# A nanobody against a Chloroflexota nucleotidyltransferase

The target is a nucleotidyltransferase from Chloroflexota, or possibly one domain of it. Its binding site combines an N-terminal loop with a group of strands and a tryptophan-bearing turn.

Target sequence: MTRLLGRLPRIEVDCDALGRPSRLRWEGWSEPVEVCNQWRVEEAWWRHPIQRDYYKVAGPRLLALVYRDGVDGTWHLERVYD

The starting binder is a 119-residue nanobody: QVKLQESGGGLVQPGGSLRLSCASSVPIDYIDAMGWYRQAPGKQRELVAGIHSSGITDYADSVKGRFTISRDDAKNTVFLQMNSLTTEDTAVYYCNAFSIRGGRRYDYWGQGTQVTVSS

A model of the two together, with the target as the first chain:
């Protein structure tokens, strides 16, 4: 079922001492990663902030784009690259 | 390319009601927020009502208690129920969807639907 409104899939992320992703976890699946690029997005929709820390990460079997929501601290998977 | 389509506008007498609908003509997922804006001739476009992906809704002060935004995930549609309409509500109403993808902001707009409140 396709939903018009919704958040990108939530994932669990282990971080290093600097707060950067070191491992992604997804439904019993787990993979170590290294950060290739990172950047921060700060936007607003009317009266509501949108803050995200983006990380492009690479592991043995994946290259992915993930972000941490700056408002509630949750992590989301935005894209898996081929 | 996301295209939004509004429907439900028209002519109504003061005190009447209308229900606006907004749907996408192509499948889209994970929109961060949707809202209704309106623009009367010679006026700036203003936010009327919005709904976030978190479920939080918000309204302009001028419509609180009279308008209700809602969604029907089964029909992939967002609605604006407009009650107790006055001539001050006359405007073109636009549906907007907002998302952040790859760190970039995208806004999608409908073509607009005219609402006219007149005796």
């Amino acid at each position: 079922m396709t939903r018009l409104l919704g958040r990108l899939p939530r994932i669990e992320v282990d971080c290093d001492a600097l707060g950067r992703p070191s491992r992604l976890r997804w439904e019993g699946w787990s993979e170590p990663v290294e950060v290739c690029n990172q950047w921060r997005v700060e936007e607003a929709w009317w009266r509501h902030p949108i803050q995200r820390d983006y990380y492009k990460v690479a592991g043995p079997r994946l290259l992915a784009l993930v972000y941490r929501d700056g408002v509630d601290g949750t992590w989301h998977l935005e894209r898996v690259y081929d | 390319q996301v295209k939004l389509q509004e429907s439900g506008g028209g002519l109504v007498q003061p005190g009447g009601s209308l229900r606006l609908s907004c749907a996408s003509s192509v499948p889209i997922d994970y929109i961060d927020a949707m809202g209704w804006y309106r623009q009367a001739p010679g006026k700036q476009r203003e936010l009327v009502a919005g709904i976030h992906s978190s479920g939080i809704t918000d309204y302009a002060d001028s419509v609180k208690g009279r308008f209700t935004i809602s969604r029907d995930d089964a029909k992939n549609t967002v609605f604006l129920q407009m009650n107790s309409l006055t001539t001050e509500d006359t405007a073109v109403y636009y549906c907007n969807a907002f998302s952040i993808r790859g760190g970039r902001r995208y806004d999608y707009w409908g073509q607009g639907t005219q609402v006219t409140v007149s005796s």

Every structure and binding effect here is a prediction from modelled interfaces, not a measurement. Numbering is sequential along each chain rather than by an antibody scheme. Mutations are always in the binder, and each trial is compared with the parent, the best design so far.

## CDR2 and CDR3 across the site

What happens when I100D puts an acid into CDR3? Predicted affinity is far lower. The binder's Ile100 packs against the target's Val41, Glu43 and Ile50, and its backbone hydrogen-bonds to Arg52 there. With aspartate, no reliable pose emerges. A charge probably sits badly on this largely hydrophobic patch, especially beside another acid.

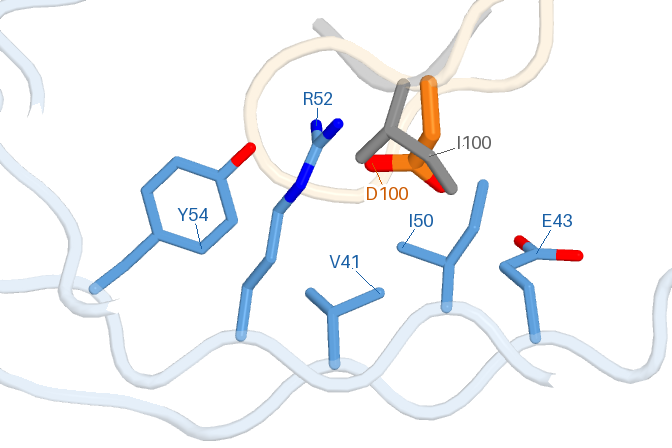
I100D near the target's Val41, Glu43 and Ile50, with the old side chain gray, the new one orange and target residues blue. Dashes in these pictures mark polar contacts in a single prediction; only those that persist from model to model count as bonds in the text.

How does D58Q, in CDR2, fare? Predicted affinity is essentially unchanged. Asp58 packs on the target's Trp46, forms a salt bridge with Arg47 and hydrogen-bonds to His48. Glutamine keeps the packing but trades both polar links for a hydrogen bond to the Arg47 backbone. The salt bridge therefore seems replaceable.

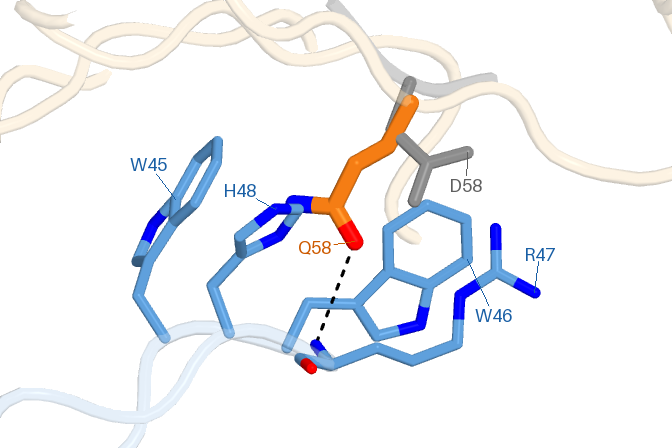
D58Q beside the target's Trp46, Arg47 and His48.

What comes of S53R+S99D, in CDR2 and CDR3? The pair is predicted to leave binding about level. Ser53 rests on the target's Gly6, whereas arginine hydrogen-bonds to the target's Tyr67 but approaches the like charge of its Arg52. Position 99 makes no consistent contact either way. The pose moves and CDR1 loses some packing, so gains and losses may cancel.

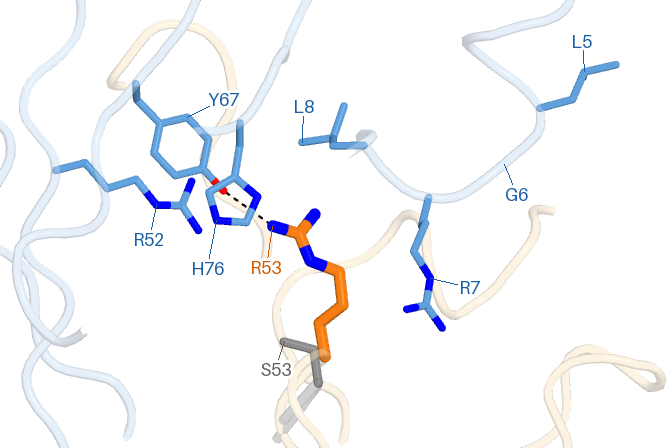
S53R with the target's Gly6, Arg52 and Tyr67.

What about the CDR3 neighbours, R101Q+G102L? They are predicted to destabilize the complex. Position 101 only grazes the target's Glu78, before and after. Leu102 keeps glycine's backbone hydrogen bond to Glu78 and adds packing on the target's Leu65 and Arg79. CDR1, however, loses contacts with the target's Thr2, Leu4 and Leu8 while gaining one with Leu5. That exchange may outweigh the new packing, though neither mutation can be singled out.

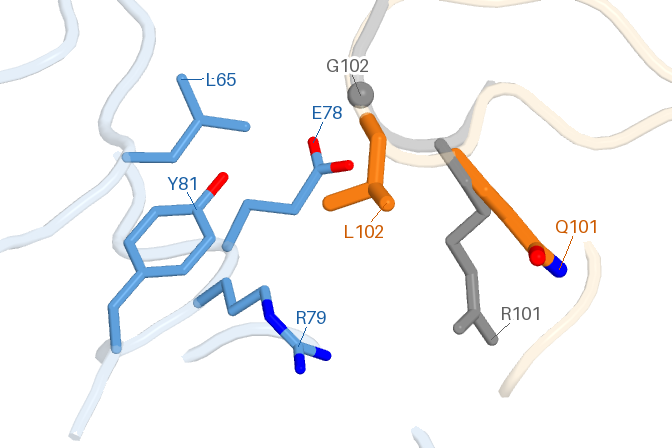
R101Q+G102L near the target's Leu65, Glu78 and Arg79.

## CDR1 and the N-terminal loop

What does Y30K+R101E do to CDR1 and CDR3? Predicted affinity hardly moves. Tyr30 lies across the target's Arg7, Leu8 and Pro9, while lysine reaches only Arg7. Position 101 stays marginal. In a shifted pose CDR1 loses contacts with the target's Thr2 and Leu4, but the binder's Asp29 gains a salt bridge to Arg7, which may compensate.

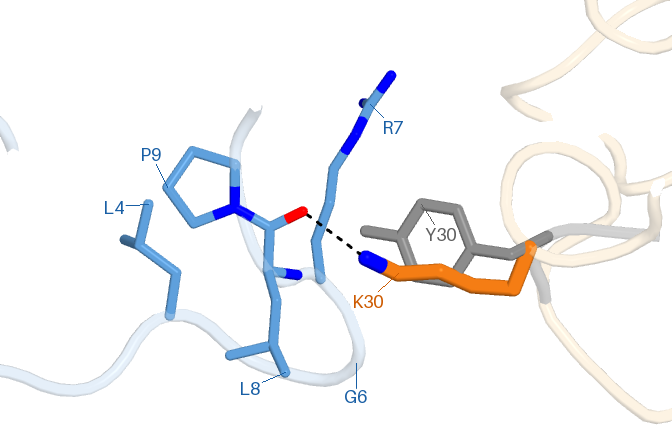
Y30K against the target's Arg7, Leu8 and Pro9.

And D29Y+R101G, in the same two loops? This pair is predicted to diminish binding. Asp29 packs on the target's Thr2 and hydrogen-bonds to the Arg3 backbone, whereas tyrosine merely brushes Arg7. The pose shifts, and the binder's Ile31 loses its backbone bond to the target's Leu4. A looser hold on this loop is a plausible cause, although glycine at 101 could also make CDR3 floppier.

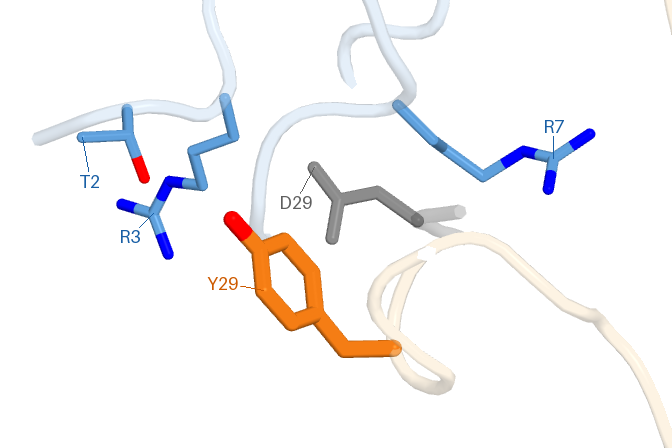
D29Y near the target's Thr2, Arg3 and Arg7, with the old binder laid onto the new pose.

## CDR3 on the strands

What follows from G103E in CDR3? Predicted affinity is higher, and this design becomes the parent. Glycine scarcely reaches the target's Trp39, Val41 and Tyr54. Glutamate packs on Trp39, and the binder's Arg101 settles against the target's Glu78. No salt bridge appears at 103, so the benefit probably comes from giving the tryptophan a side chain to rest against.

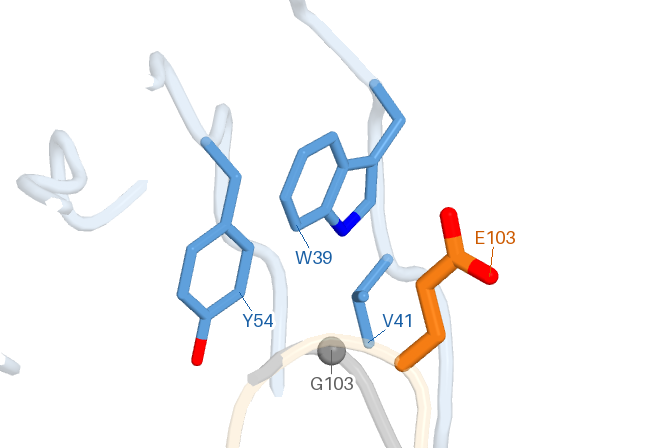
G103E beside the target's Trp39, Val41 and Tyr54.

How does the complex respond to F98M, also in CDR3? The mutation is predicted to stabilize it and is carried forward. Phenylalanine packs on the target's Trp45 and Ile50, methionine on Trp45 alone. Yet the binder's His52 now meets Trp45, and its Arg105 regains a hydrogen bond to the target's Ala44 backbone. A flexible hydrophobic chain may let its neighbours seat better than a rigid ring does.

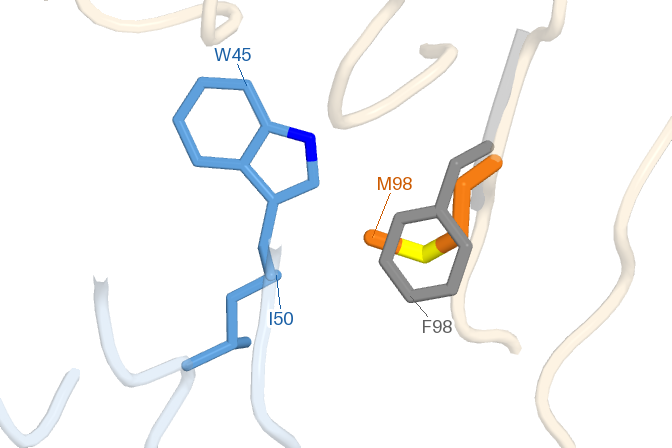
F98M with the target's Trp45 and Ile50.

Where does S53R+I100S, in CDR2 and CDR3, lead? Predicted affinity is much lower. No dependable pose remains to replace the contacts of Ser53 with the target's Leu5 and Gly6, or of Ile100 with its strands. S53R was tolerated in an earlier pair, while I100D alone failed similarly. Suspicion thus falls on losing the hydrophobic isoleucine, though this trial does not isolate it.

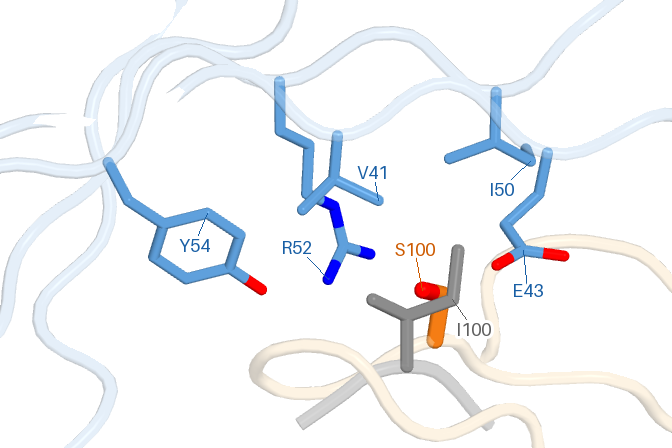
I100S over the target's Val41, Glu43 and Ile50.

## CDR2 and the tryptophan turn

What is the effect of H52L+Y59H, both in CDR2? They are predicted to boost binding, and both join the parent. His52 packs on the target's Trp45, and leucine extends this to His48. Position 59 keeps its backbone hydrogen bond to the target's Arg47. The binder's framework also draws in, with Leu47 meeting Trp45 and Ala60 meeting Trp46. Closer hydrophobic packing around the turn is a likely reason, but the credit belongs to the pair.

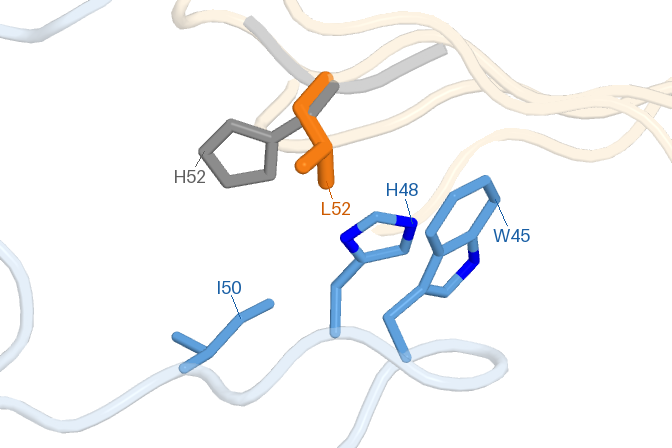
H52L with the target's Trp45, His48 and Ile50.

What does G50F, at the start of CDR2, bring? It is predicted to destabilize the complex severely. Glycine hardly contacts the target's Trp45 and Trp46, while phenylalanine packs on both and on His48. But the pose shifts, and the binder's Ser24, Ile28 and Ile31 lose interactions with the target's Leu4. The ring may act as a wedge, gaining contact locally at the expense of the N-terminal loop.

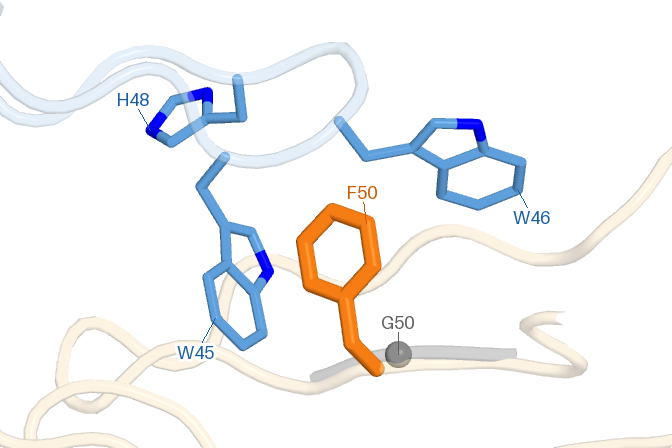
G50F among the target's Trp45, Trp46 and His48.

How about G50S+L52F in the same region? Predicted affinity is again far lower. Ser50 packs on the target's Trp45, and Phe52 adds the target's Ile50 to leucine's partners. The pose moves once more, costing packing on the target's Leu4 and Leu8. Both mutations add bulk beside Trp45, where there seems to be little spare room.

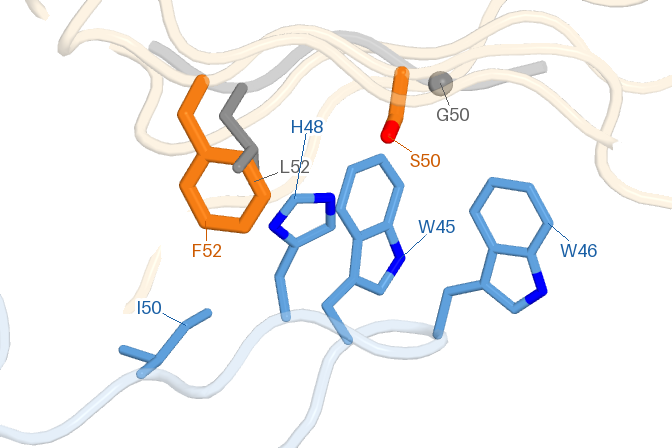
G50S+L52F near the target's Trp45, His48 and Ile50.

## Between the turn and the N-terminal loop

What results from A33V+S54M, in CDR1 and CDR2? The combination is predicted to diminish binding. Valine packs on the target's Trp45 as alanine does, and position 54 just swaps a glancing contact with the target's Arg7 for one with Asp72. The binder's Tyr37 gains a hydrogen bond to Trp45, but the hold on the target's Leu4 loosens. Crowding by valine is possible, though methionine's share is unknown.

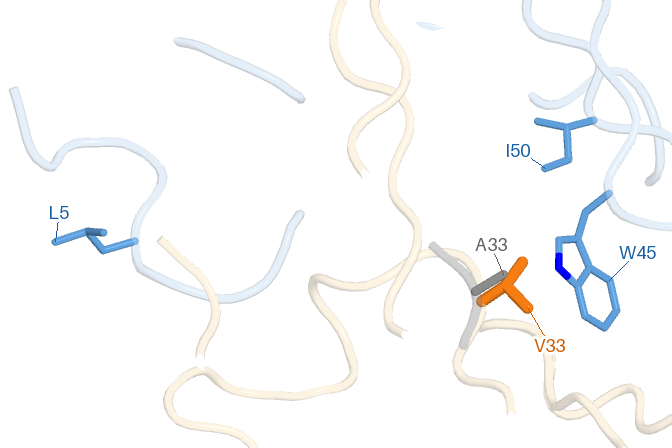
A33V with the target's Leu5, Trp45 and Ile50.

What changes with Y30F in CDR1? Predicted affinity stays about the same. Both rings lie along the target's Gly6 through Pro9, and packing on its Arg3 gives way to a backbone hydrogen bond. The tyrosine hydroxyl appears dispensable.

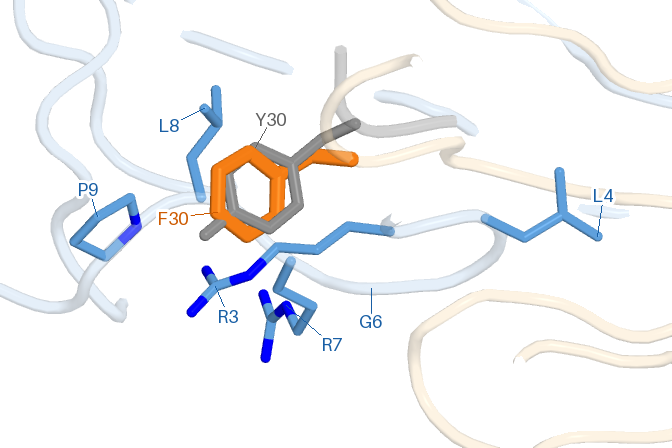
Y30F along the target's Arg3 and Gly6 through Pro9.

What does D58F do in CDR2? It is predicted to diminish binding sharply. Phenylalanine retains packing on the target's Trp46 but loses aspartate's links to Arg47 and His48. The pose shifts, and CDR1 gives up packing on the target's Leu4 and Arg7. Since glutamine shed the salt bridge harmlessly in an earlier parent, the likelier problem is a bulky ring with no polar group.

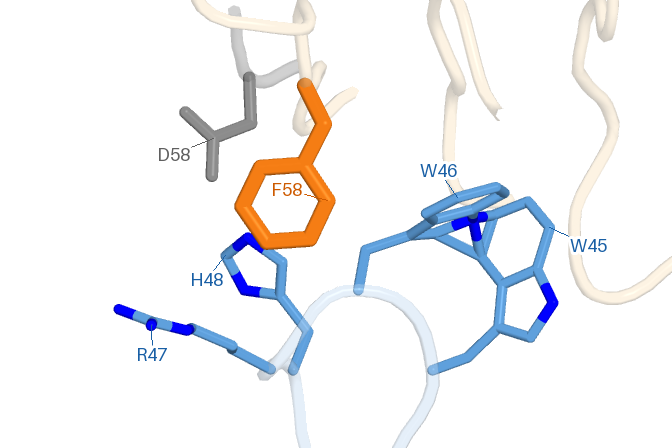
D58F beside the target's Trp46, Arg47 and His48.

## The Trp39 edge and the CDR2 face

How does E103T in CDR3 compare? The complex is predicted to be about as stable, and the parent keeps glutamate. Threonine packs on the target's Trp39 just as glutamate does, supporting the idea that contact matters here more than charge.

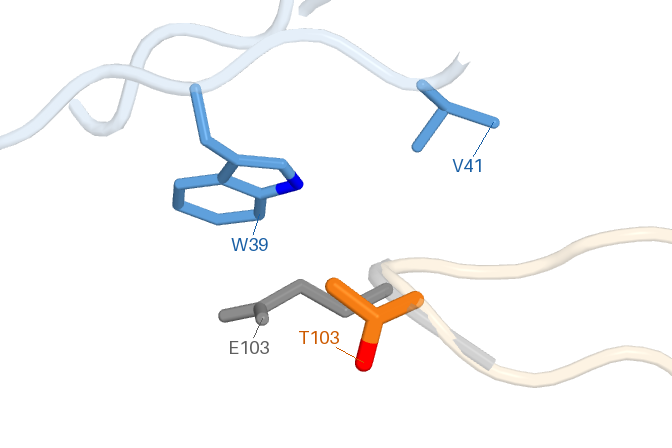
E103T near the target's Trp39 and Val41.

And D58E, which lengthens the CDR2 acid by one carbon? Predicted affinity is lower. Glutamate preserves all of aspartate's interactions with the target's Trp46, Arg47 and His48, so local contacts do not explain the result. Farther away, packing on the target's Leu4 and Leu8 is lost. Keeping the same bonds with a longer chain may nudge the binder, though length alone cannot be the reason, given the earlier tolerance of glutamine.

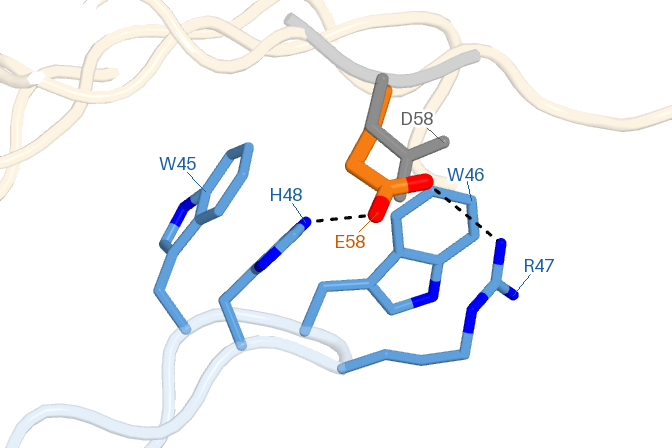
D58E with the target's Trp46, Arg47 and His48.

What does L52F do by itself in CDR2? It is predicted to destabilize the complex. Phenylalanine meets the same target residues as leucine, Trp45 and His48. The binder's Ser24, Ile28 and Ile31 lose interactions with the target's Leu4, and new contacts from its Tyr30 and Asn96 apparently fail to compensate. The loss is smaller than with G50S+L52F, suggesting that serine at 50 adds its own cost.

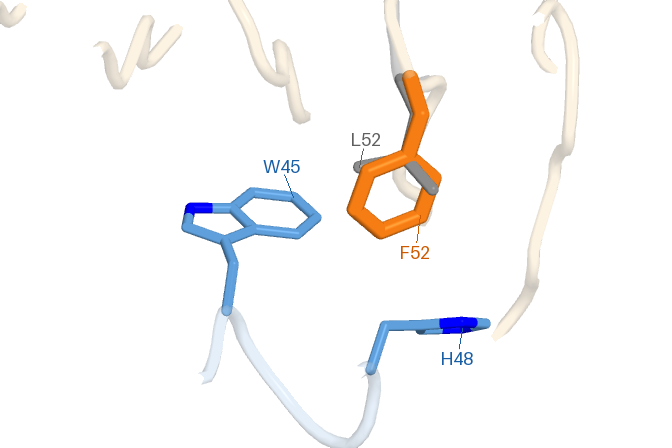
L52F against the target's Trp45 and His48.

What happens with I51T+D58A, both in CDR2? Predicted affinity is lower. Ile51 packs on the target's Leu5, whereas threonine leaves it and only skims Trp45. Ala58 keeps the target's Trp46 but loses Arg47 and His48, and the binder's His59 and Ala60 also let go of the turn. Either the lost hydrophobic contact or the lost polar links could be responsible.

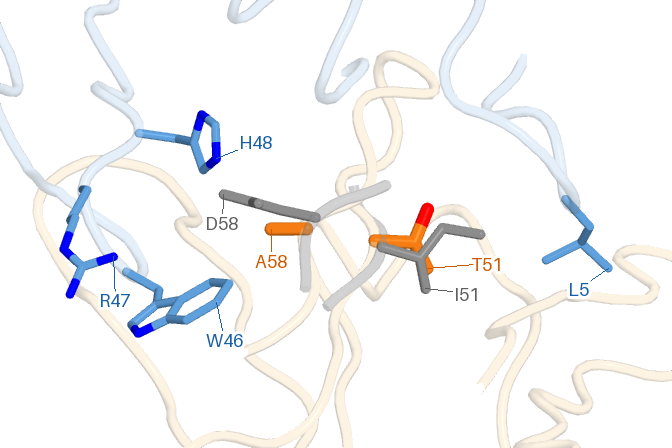
I51T+D58A with the target's Leu5, Trp46, Arg47 and His48.

## The whole interface

The best design carries H52L+Y59H+F98M+G103E. Its predicted affinity is far higher than that of the starting nanobody, and its modelled interface is moderately confident.

Final sequence: QVKLQESGGGLVQPGGSLRLSCASSVPIDYIDAMGWYRQAPGKQRELVAGILSSGITDHADSVKGRFTISRDDAKNTVFLQMNSLTTEDTAVYYCNAMSIRGERRYDYWGQGTQVTVSS

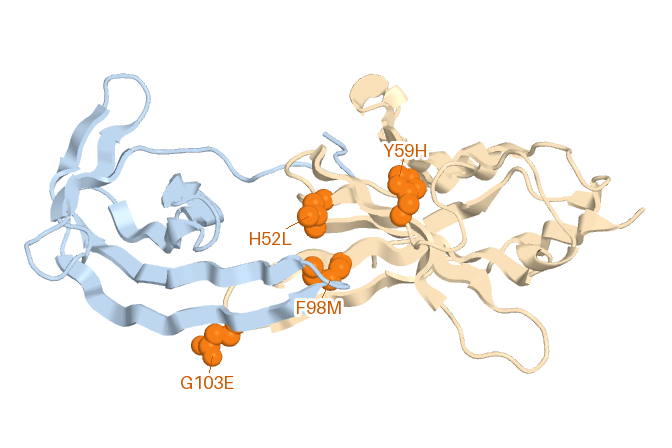
The final complex, with the target pale blue, the binder pale orange and the side chains that differ from the start as orange spheres.

The predictions favor a binder that holds the strands, the turn and the N-terminal loop together. On the strands, they favor hydrophobic Ile100 over the target's Val41 and Ile50, and a side chain at 103, glutamate or threonine, against its Trp39. Around the target's Trp45 they prefer nonaromatic hydrophobic residues, Met98 and Leu52, with glycine at 50 and probably alanine at 33. At the turn, Asp58 suits the target's Arg47 and His48, although glutamine served in an earlier parent. On the N-terminal loop, the binder's Ile31, Met34 and Ile51 cover the target's Leu4 and Leu5, while position 30 accepts either tyrosine or phenylalanine.

The predictions disfavor small polar residues at 100, added bulk at 50 or 52, and phenylalanine or glutamate at 58. Above all, they warn against extra local contacts that cost the binder its hold on the target's Leu4.